# Side-chain changes in a minibinder against a Paracoccaceae DUF2383 protein

A surface that mixes exposed hydrocarbon with charged groups poses a chemical problem: a binder has to cover the greasy parts without stripping water from charges it cannot pair. This site, on a DUF2383 domain-containing protein from Paracoccaceae, placed a helix rich in leucine and valine beside arginines and carboxylates.

Target sequence: MVGIRSYGAPEPAALDALETLHLRSLDVLAGFETMVERAEPAFRPTAARFRDLHRVQSEELAEMIARFGREPESKGSLMSTVNRAVVSLRSLVNGVDGNIIDQIQDGEQHVVTAFDDALGEGQPIDVTARLRSMRRELCLLLFETQAAAATGR

Starting binder, 65 residues: DDEARRRRALELAAAILVLFLRAFEPARERRRRRRRRNRRSDDDDDAYIRSQFRQFMQLVRQLMQ

Co-folded model of the target and the binder:
Amino acid sequence: MVGIRSYGAPEPAALDALETLHLRSLDVLAGFETMVERAEPAFRPTAARFRDLHRVQSEELAEMIARFGREPESKGSLMSTVNRAVVSLRSLVNGVDGNIIDQIQDGEQHVVTAFDDALGEGQPIDVTARLRSMRRELCLLLFETQAAAATGR
Amino acid sequence: DDEARRRRALELAAAILVLFLRAFEPARERRRRRRRRNRRSDDDDDAYIRSQFRQFMQLVRQLMQ
């Protein structure tokens, strides 16, 4: 069965969507790396879970991009620098702990949107399967984090 | 002590504002140069930066209280 399955290179628009998704992943990773170092101790284990997830996912996305002949970004966009600085500012402002989970949810929604955009452009079958799995892992972590905040506050 | 921390926070907030202005400039320049291959991707970049800016301004408001 050959006709409807594709293992070939994705179209340029589909590769663009993968690059955007990768960039979003790198940008949120920068924030979580800083949060592991600077957030209040109670939030650091949660930040570490997001850091680990995005570190693994961004590496895999970089491999996909390289596989298809493009140069993967290694540092993220200017928003990586912004995100690190905002987390540092947050560490200086009192009373922000109840706010942080909402801001994680809001920021990660842009990553989830980038997953949906990449899937919507059409990807090779193996890439599609991996993107769906990555999206599921992120959404599960977001759900668990929100549930924990609702009960552990 | 609290005054020194507040002054450092205000200085950092000012630096972050400059970074946001720079982040908005590349998005506008990319549109002007027509480098975007996908209209949805352009709109998503703008929405992402604006969303992060809103969160930053909420933090600044807390700092100013």

All structures and effects on binding described here were computed rather than measured, and they may be mistaken.

The binder began as two helices joined by a loop. Its Leu12, Ile16, Phe20, Phe56 and Leu59 lay along the target's nonpolar stretch from Met79 to Val93, while its Asp45 formed a salt bridge with target Arg24. Each mutant was compared with the parent sequence, meaning the best design up to that point.

## Arginine 22 to alanine, aspartate 44 to leucine, leucine 59 to phenylalanine, leucine 63 to methionine

This mutant ranked far below the starting sequence and was dropped. Binder Leu59 had rested against target Leu89, Arg90 and Val93, with binder Leu63 also on that valine. At the binder's other end, Arg22 had grazed target Leu78, and the Asp44 backbone had hydrogen-bonded to target Arg24. The mutant had no reliable bound structure. A rigid ring at position 59 may have crowded the target helix, but the four changes could not be separated.

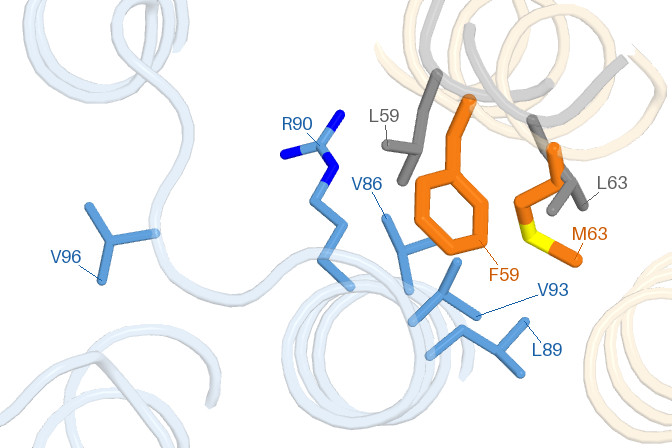
Leucine 59 to phenylalanine and leucine 63 to methionine near target Leu89, Arg90 and Val93, with old side chains gray, new ones orange and target residues blue. Here and below, any dashes link polar atoms that lie close in one sampled model; the description keeps to bonds found in a majority of the models.

## Aspartate 44 to glycine

Computed binding stayed about level, and the parent sequence was retained. Glycine removed a binder carboxylate that had sat close to the like charge of target Asp117. The hydrogen bond to target Arg24 survived because it came from the backbone. The aspartate side chain therefore seemed to make little net difference in this setting.

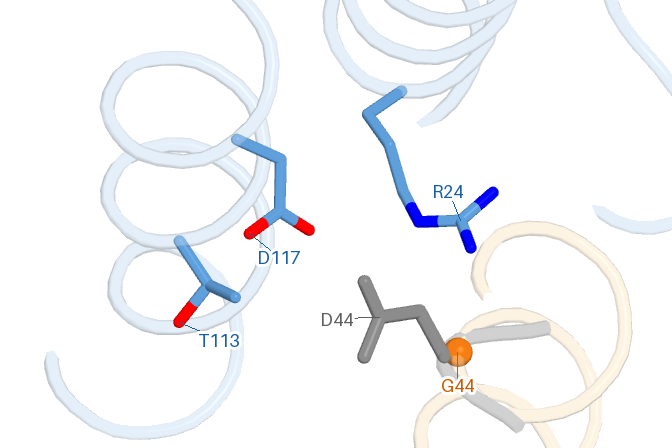
Aspartate 44 to glycine, with target Arg24, Thr113 and Asp117.

## Tyrosine 48 to phenylalanine, glutamine 52 to tryptophan, glutamine 55 to phenylalanine, leucine 59 to isoleucine

The modelled interaction got stronger, and all four changes entered the parent sequence. Binder Phe48 gave up tyrosine's hydrogen bond to target Asn83, but kept target Arg24, Met79 and His110 and added Asp27 and Val28. Where binder Gln52 had met only target Met79, tryptophan also covered Asn83, Val86 and Val87. Binder Phe55 kept target Gln103 and reached Val86 and Arg90, while Ile59 had the same partners as the leucine it replaced.

Elsewhere, binder Phe20 shifted from target Met79 to Val86, and binder Ser51 lost a hydrogen bond to target His110. The new rings probably buried enough nonpolar surface to outweigh the lost hydrogen bonds, although no single change could be credited.

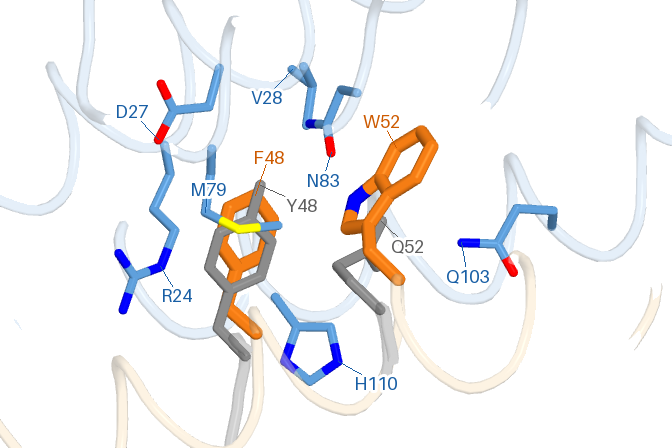
Tyrosine 48 to phenylalanine and glutamine 52 to tryptophan among target Arg24, Asp27, Val28, Met79, Asn83 and His110.

## Arginine 5 to lysine, alanine 13 to phenylalanine, aspartate 45 to proline, glutamine 62 to leucine

Together these came out far behind in the prediction and were discarded. In the parent, binder Arg5 had contacted target Leu92 and Asn94, binder Ala13 had touched target Leu89, and binder Gln62 had hydrogen-bonded to the backbone of target Asp97. Proline at binder position 45 removed the charge that paired with target Arg24, and phenylalanine may have overfilled the space at 13. With no dependable model of the complex, either explanation remained tentative.

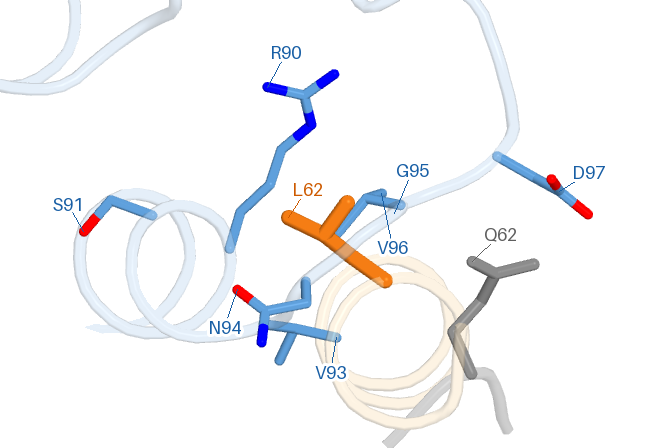
Glutamine 62 to leucine, laid onto the parent's pose near target Asn94, Val96 and Asp97.

## Alanine 9 to tryptophan, leucine 19 to valine, phenylalanine 56 to arginine

Computed binding went down steeply, so the parent sequence stood. Binder Ala9 and Leu19 had met target Leu92 and Val82, respectively, and binder Phe56 had covered target Val86 and Leu89. The mutant could not be placed with confidence. Burying arginine's charge against those hydrocarbon side chains would be costly, though the much larger residue at 9 or the shorter one at 19 might also have hurt.

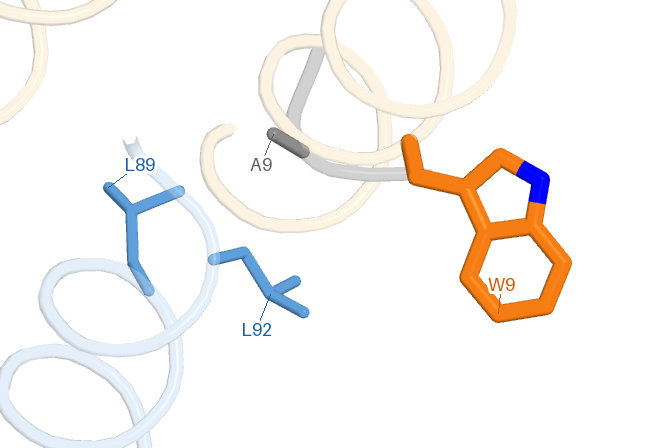
Alanine 9 to tryptophan, superimposed on the parent's pose beside target Leu89 and Leu92.

## Alanine 9 to leucine, phenylalanine 55 to tyrosine, leucine 63 to glutamate

The mutant ranked much worse and was set aside. Its bound arrangement was uncertain, leaving only the old contacts as clues. Glutamate put a charge where binder Leu63 had touched target Val93, leucine added bulk opposite target Leu92, and tyrosine added a hydroxyl to the ring lying on target Val86, Arg90 and Gln103. Any of these could have disturbed the packing.

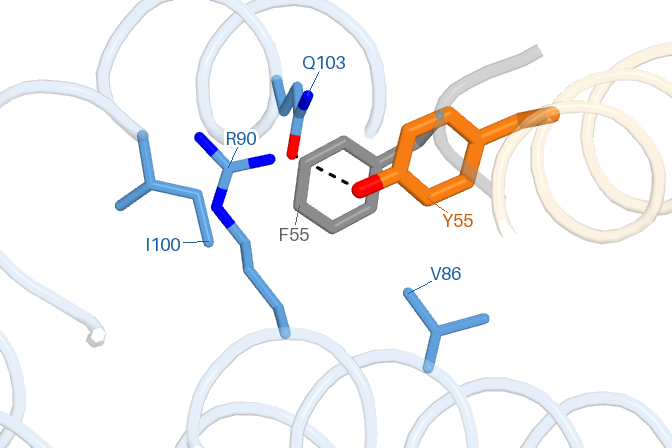
Phenylalanine 55 to tyrosine, with target Val86, Arg90, Ile100 and Gln103.

## Alanine 13 to aspartate

This change alone made the modelled interaction far weaker and was not kept. The methyl group of binder Ala13 had sat against target Leu89, whereas the mutant gave no convincing complex. A leucine cannot replace the water that a carboxylate loses on burial, which was the likely penalty. Aspartate also supports a helix less well than alanine does.

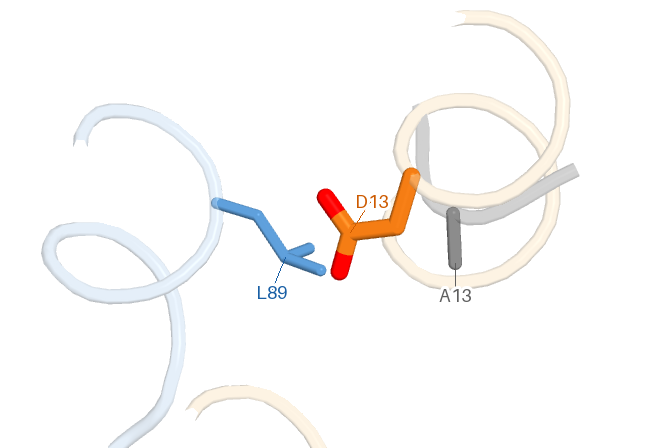
Alanine 13 to aspartate, laid onto the parent's pose next to target Leu89.

## Leucine 19 to methionine, phenylalanine 55 to tyrosine, phenylalanine 56 to histidine

The prediction put this mutant far behind, and the parent sequence stayed. Binder Leu19 had touched target Val82. Both phenylalanines had lain on target Val86, with Phe56 also reaching target Leu89. No trustworthy new contacts emerged, but more polar rings plausibly suited that patch poorly. Tyrosine 55 had now appeared in two poorly ranked mutants, both times with other changes, so its own effect was unknown.

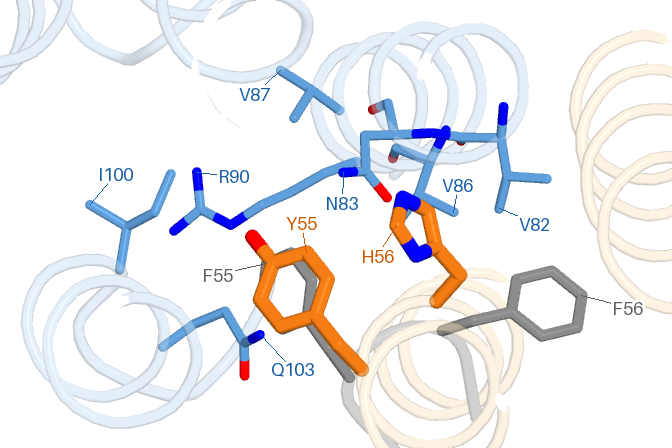
Phenylalanine 55 to tyrosine and phenylalanine 56 to histidine, overlaid on the parent's pose near target Val86, Arg90 and Gln103.

## Arginine 22 to leucine, aspartate 44 to glutamate, isoleucine 59 to methionine

A large fall in computed binding followed, and none of the three was retained. Binder Arg22 had only brushed target Leu78, and glutamate preserved the negative charge that had been near target Asp117. Methionine replaced a compact, branched side chain on target Leu89, Arg90 and Val93 with a more flexible one. The mutant's placement was unresolved, and the old contacts did not explain so large a loss.

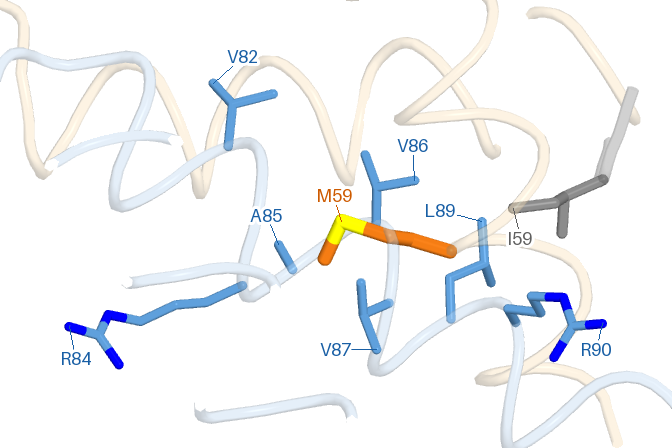
Isoleucine 59 to methionine, set on the parent's pose with target Val86, Leu89 and Arg90.

## Arginine 5 to phenylalanine, isoleucine 16 to methionine, alanine 23 to valine, arginine 34 to proline

This combination ranked far lower and was dropped. Binder Ile16 had fitted among target Ala85, Val86 and Leu89, binder Arg5 had hydrogen-bonded to target Asn94, and binder Ala23 had skimmed target Leu78 and Met79. Binder Arg34 had no consistent partner, but proline lacks a backbone NH and could have disrupted the first helix. Without a credible bound model, damage to the fold could not be distinguished from damage to the interface.

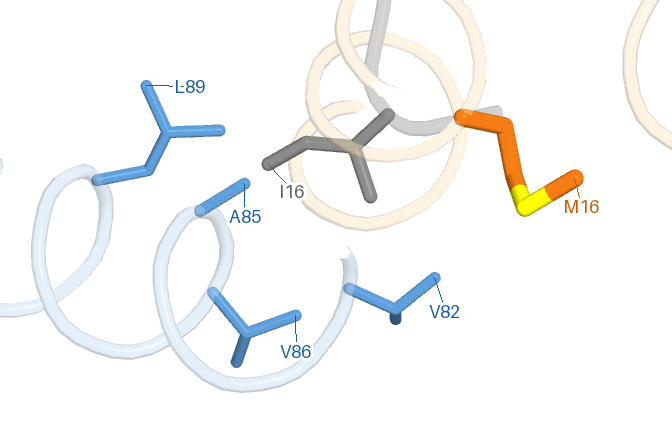
Isoleucine 16 to methionine among target Val82, Ala85, Val86 and Leu89.

## Proline 26 to glutamine

The mutant came out ahead in the prediction and became the parent sequence. Binder Pro26 had made no lasting contact, and glutamine only lightly touched target Leu78. Binder Phe55 gained target Ile100, while binder Leu19 and Gln62 lost their packing on target Val82 and Val96, respectively. These shifts hardly accounted for the gain, which may instead have come from relieving the first helix of a proline.

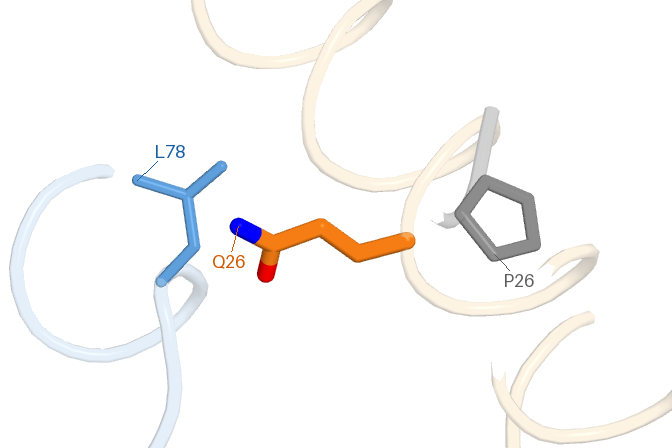
Proline 26 to glutamine beside target Leu78.

## Leucine 19 to tyrosine

With tyrosine, computed binding dropped sharply, so leucine stayed. Binder Leu19 had made only glancing contact with target Leu78, Thr81 and Val82, yet the mutant had no well-defined binding position. The longer, rigid phenol may not have fitted there. Light contact evidently did not mean that a position would accept any side chain.

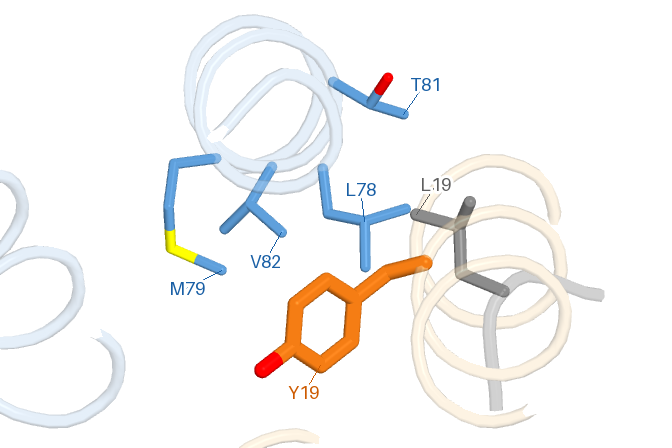
Leucine 19 to tyrosine, with target Leu78, Met79, Thr81 and Val82.

## Arginine 5 to glutamate, arginine 8 to lysine, aspartate 44 to glutamine

The modelled interaction became much weaker, leaving the parent sequence in place. Both binder arginines had leaned on target Leu92, and the binder's Asp44 backbone had bonded to target Arg24. The new contacts could not be assigned reliably. Since position 44 had earlier tolerated losing its charge, suspicion fell more on the arginine changes, particularly the charge reversal, though neither was tested alone.

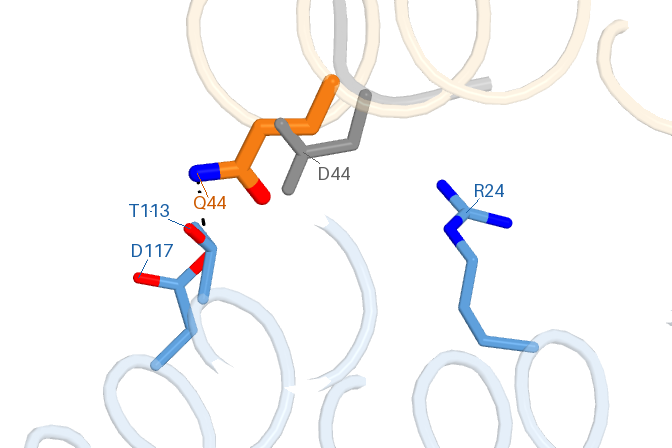
Aspartate 44 to glutamine near target Arg24, Thr113 and Asp117.

## Aspartate 44 to glycine, glutamine 58 to glutamate, glutamine 62 to aspartate

This mutant ranked higher, and all three changes were carried forward. Binder Gly44 kept the backbone bond to target Arg24 without presenting a like charge to target Asp117. Binder Glu58 and Asp62 lost the hydrogen bonds that the glutamines had made to target Gln103 and Asn94. Meanwhile, binder Leu19, Phe20 and Gln26 settled against target Thr81, Met79 and Ser77, respectively. Glycine alone had been neutral in the starting sequence, so the gain may have depended on the combination or on the newer parent.

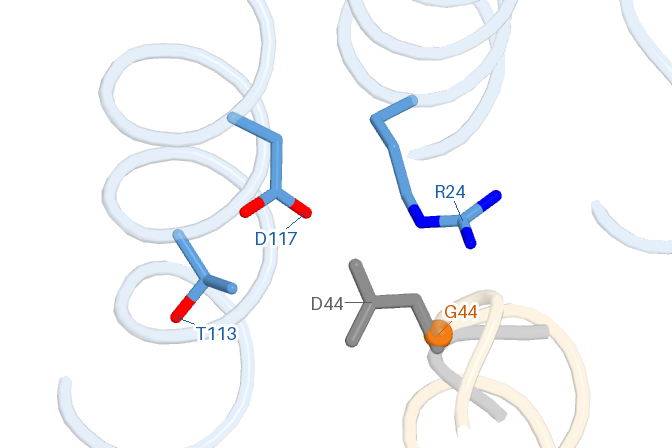
Aspartate 44 to glycine beside target Arg24, Thr113 and Asp117.

## Arginine 30 to alanine, phenylalanine 48 to leucine, tryptophan 52 to valine, phenylalanine 55 to glutamine

Computed binding went down, and these changes were not adopted. Each new side chain covered less of the target. Binder Leu48 held only target Arg24 and His110, binder Val52 only target Met79, and binder Gln55 only target Gln103. Alanine also lost the contact that binder Arg30 had made with target Leu23. The result supported the inference that the three rings were useful as a group, without showing which mattered most.

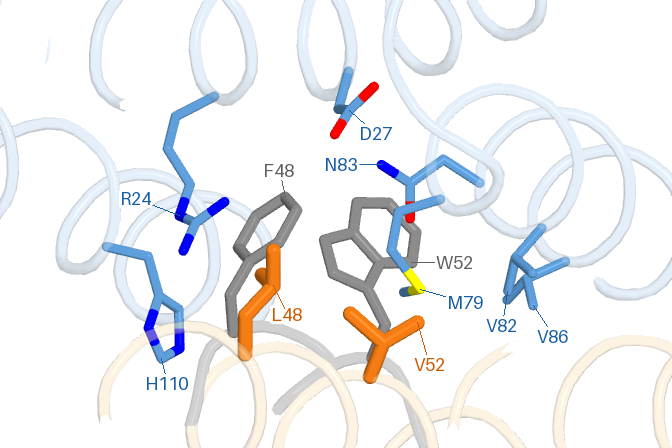
Phenylalanine 48 to leucine and tryptophan 52 to valine, with target Arg24, Met79, Asn83, Val86 and His110.

## Glutamate 11 to arginine

The ranking was essentially unchanged, and glutamate was kept. Neither side chain at this binder position engaged the target consistently, which probably explained why reversing the charge mattered so little.

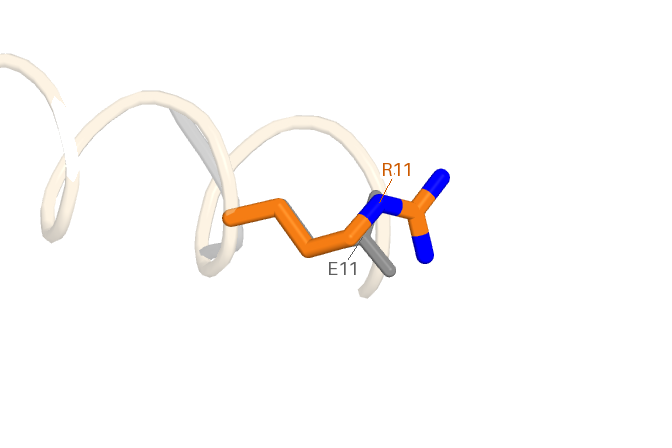
Glutamate 11 to arginine on the binder, with no target residue close enough to be drawn.

## The resulting design and what the target favored

Best design overall: DDEARRRRALELAAAILVLFLRAFEQARERRRRRRRRNRRSDDGDDAFIRSWFRFFMEIVRDLMQ

It ranked far above the start, with a confidently predicted interface. Its retained changes were Gln26, Gly44, Phe48, Trp52, Phe55, Glu58, Ile59 and Asp62.

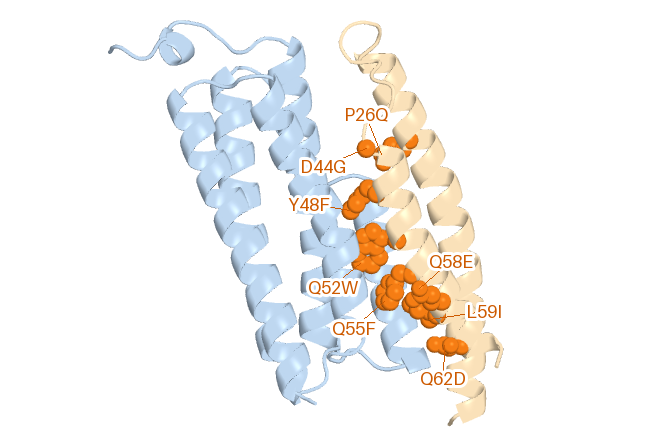
The whole final complex, with the target pale blue, the binder pale orange and side chains that differ from the start as orange spheres.

The predictions favored broad nonpolar coverage of the target from Met79 to Val93. On the binder, that meant aromatic rings at 20, 48, 52, 55 and 56, aliphatic side chains at 12, 16, 19, 59 and 63, and small alanines at 9 and 13. The rings at 48 and 55 extended this coverage to target Val28, Ile100 and His110.

Polar residues lined the edges of the favored model. Binder Arg5 and Arg8 lay over target Leu92, and binder Gln26 hydrogen-bonded to the backbone of target Leu78. Binder Arg34 paired with target Glu19, binder Arg40 with target Asp117 and Glu121, and binder Asp45 with target Arg24, although none of these salt bridges was tested alone. Binder position 44 needed no side chain for its hydrogen bond.

The predictions most clearly disfavored aspartate at binder position 13, tyrosine at 19 and proline at 26. Mutants with several changes also suggested, less firmly, avoiding bulk at 9, polar or charged groups at 56 and 63, and the loss of the rings at 48, 52 and 55.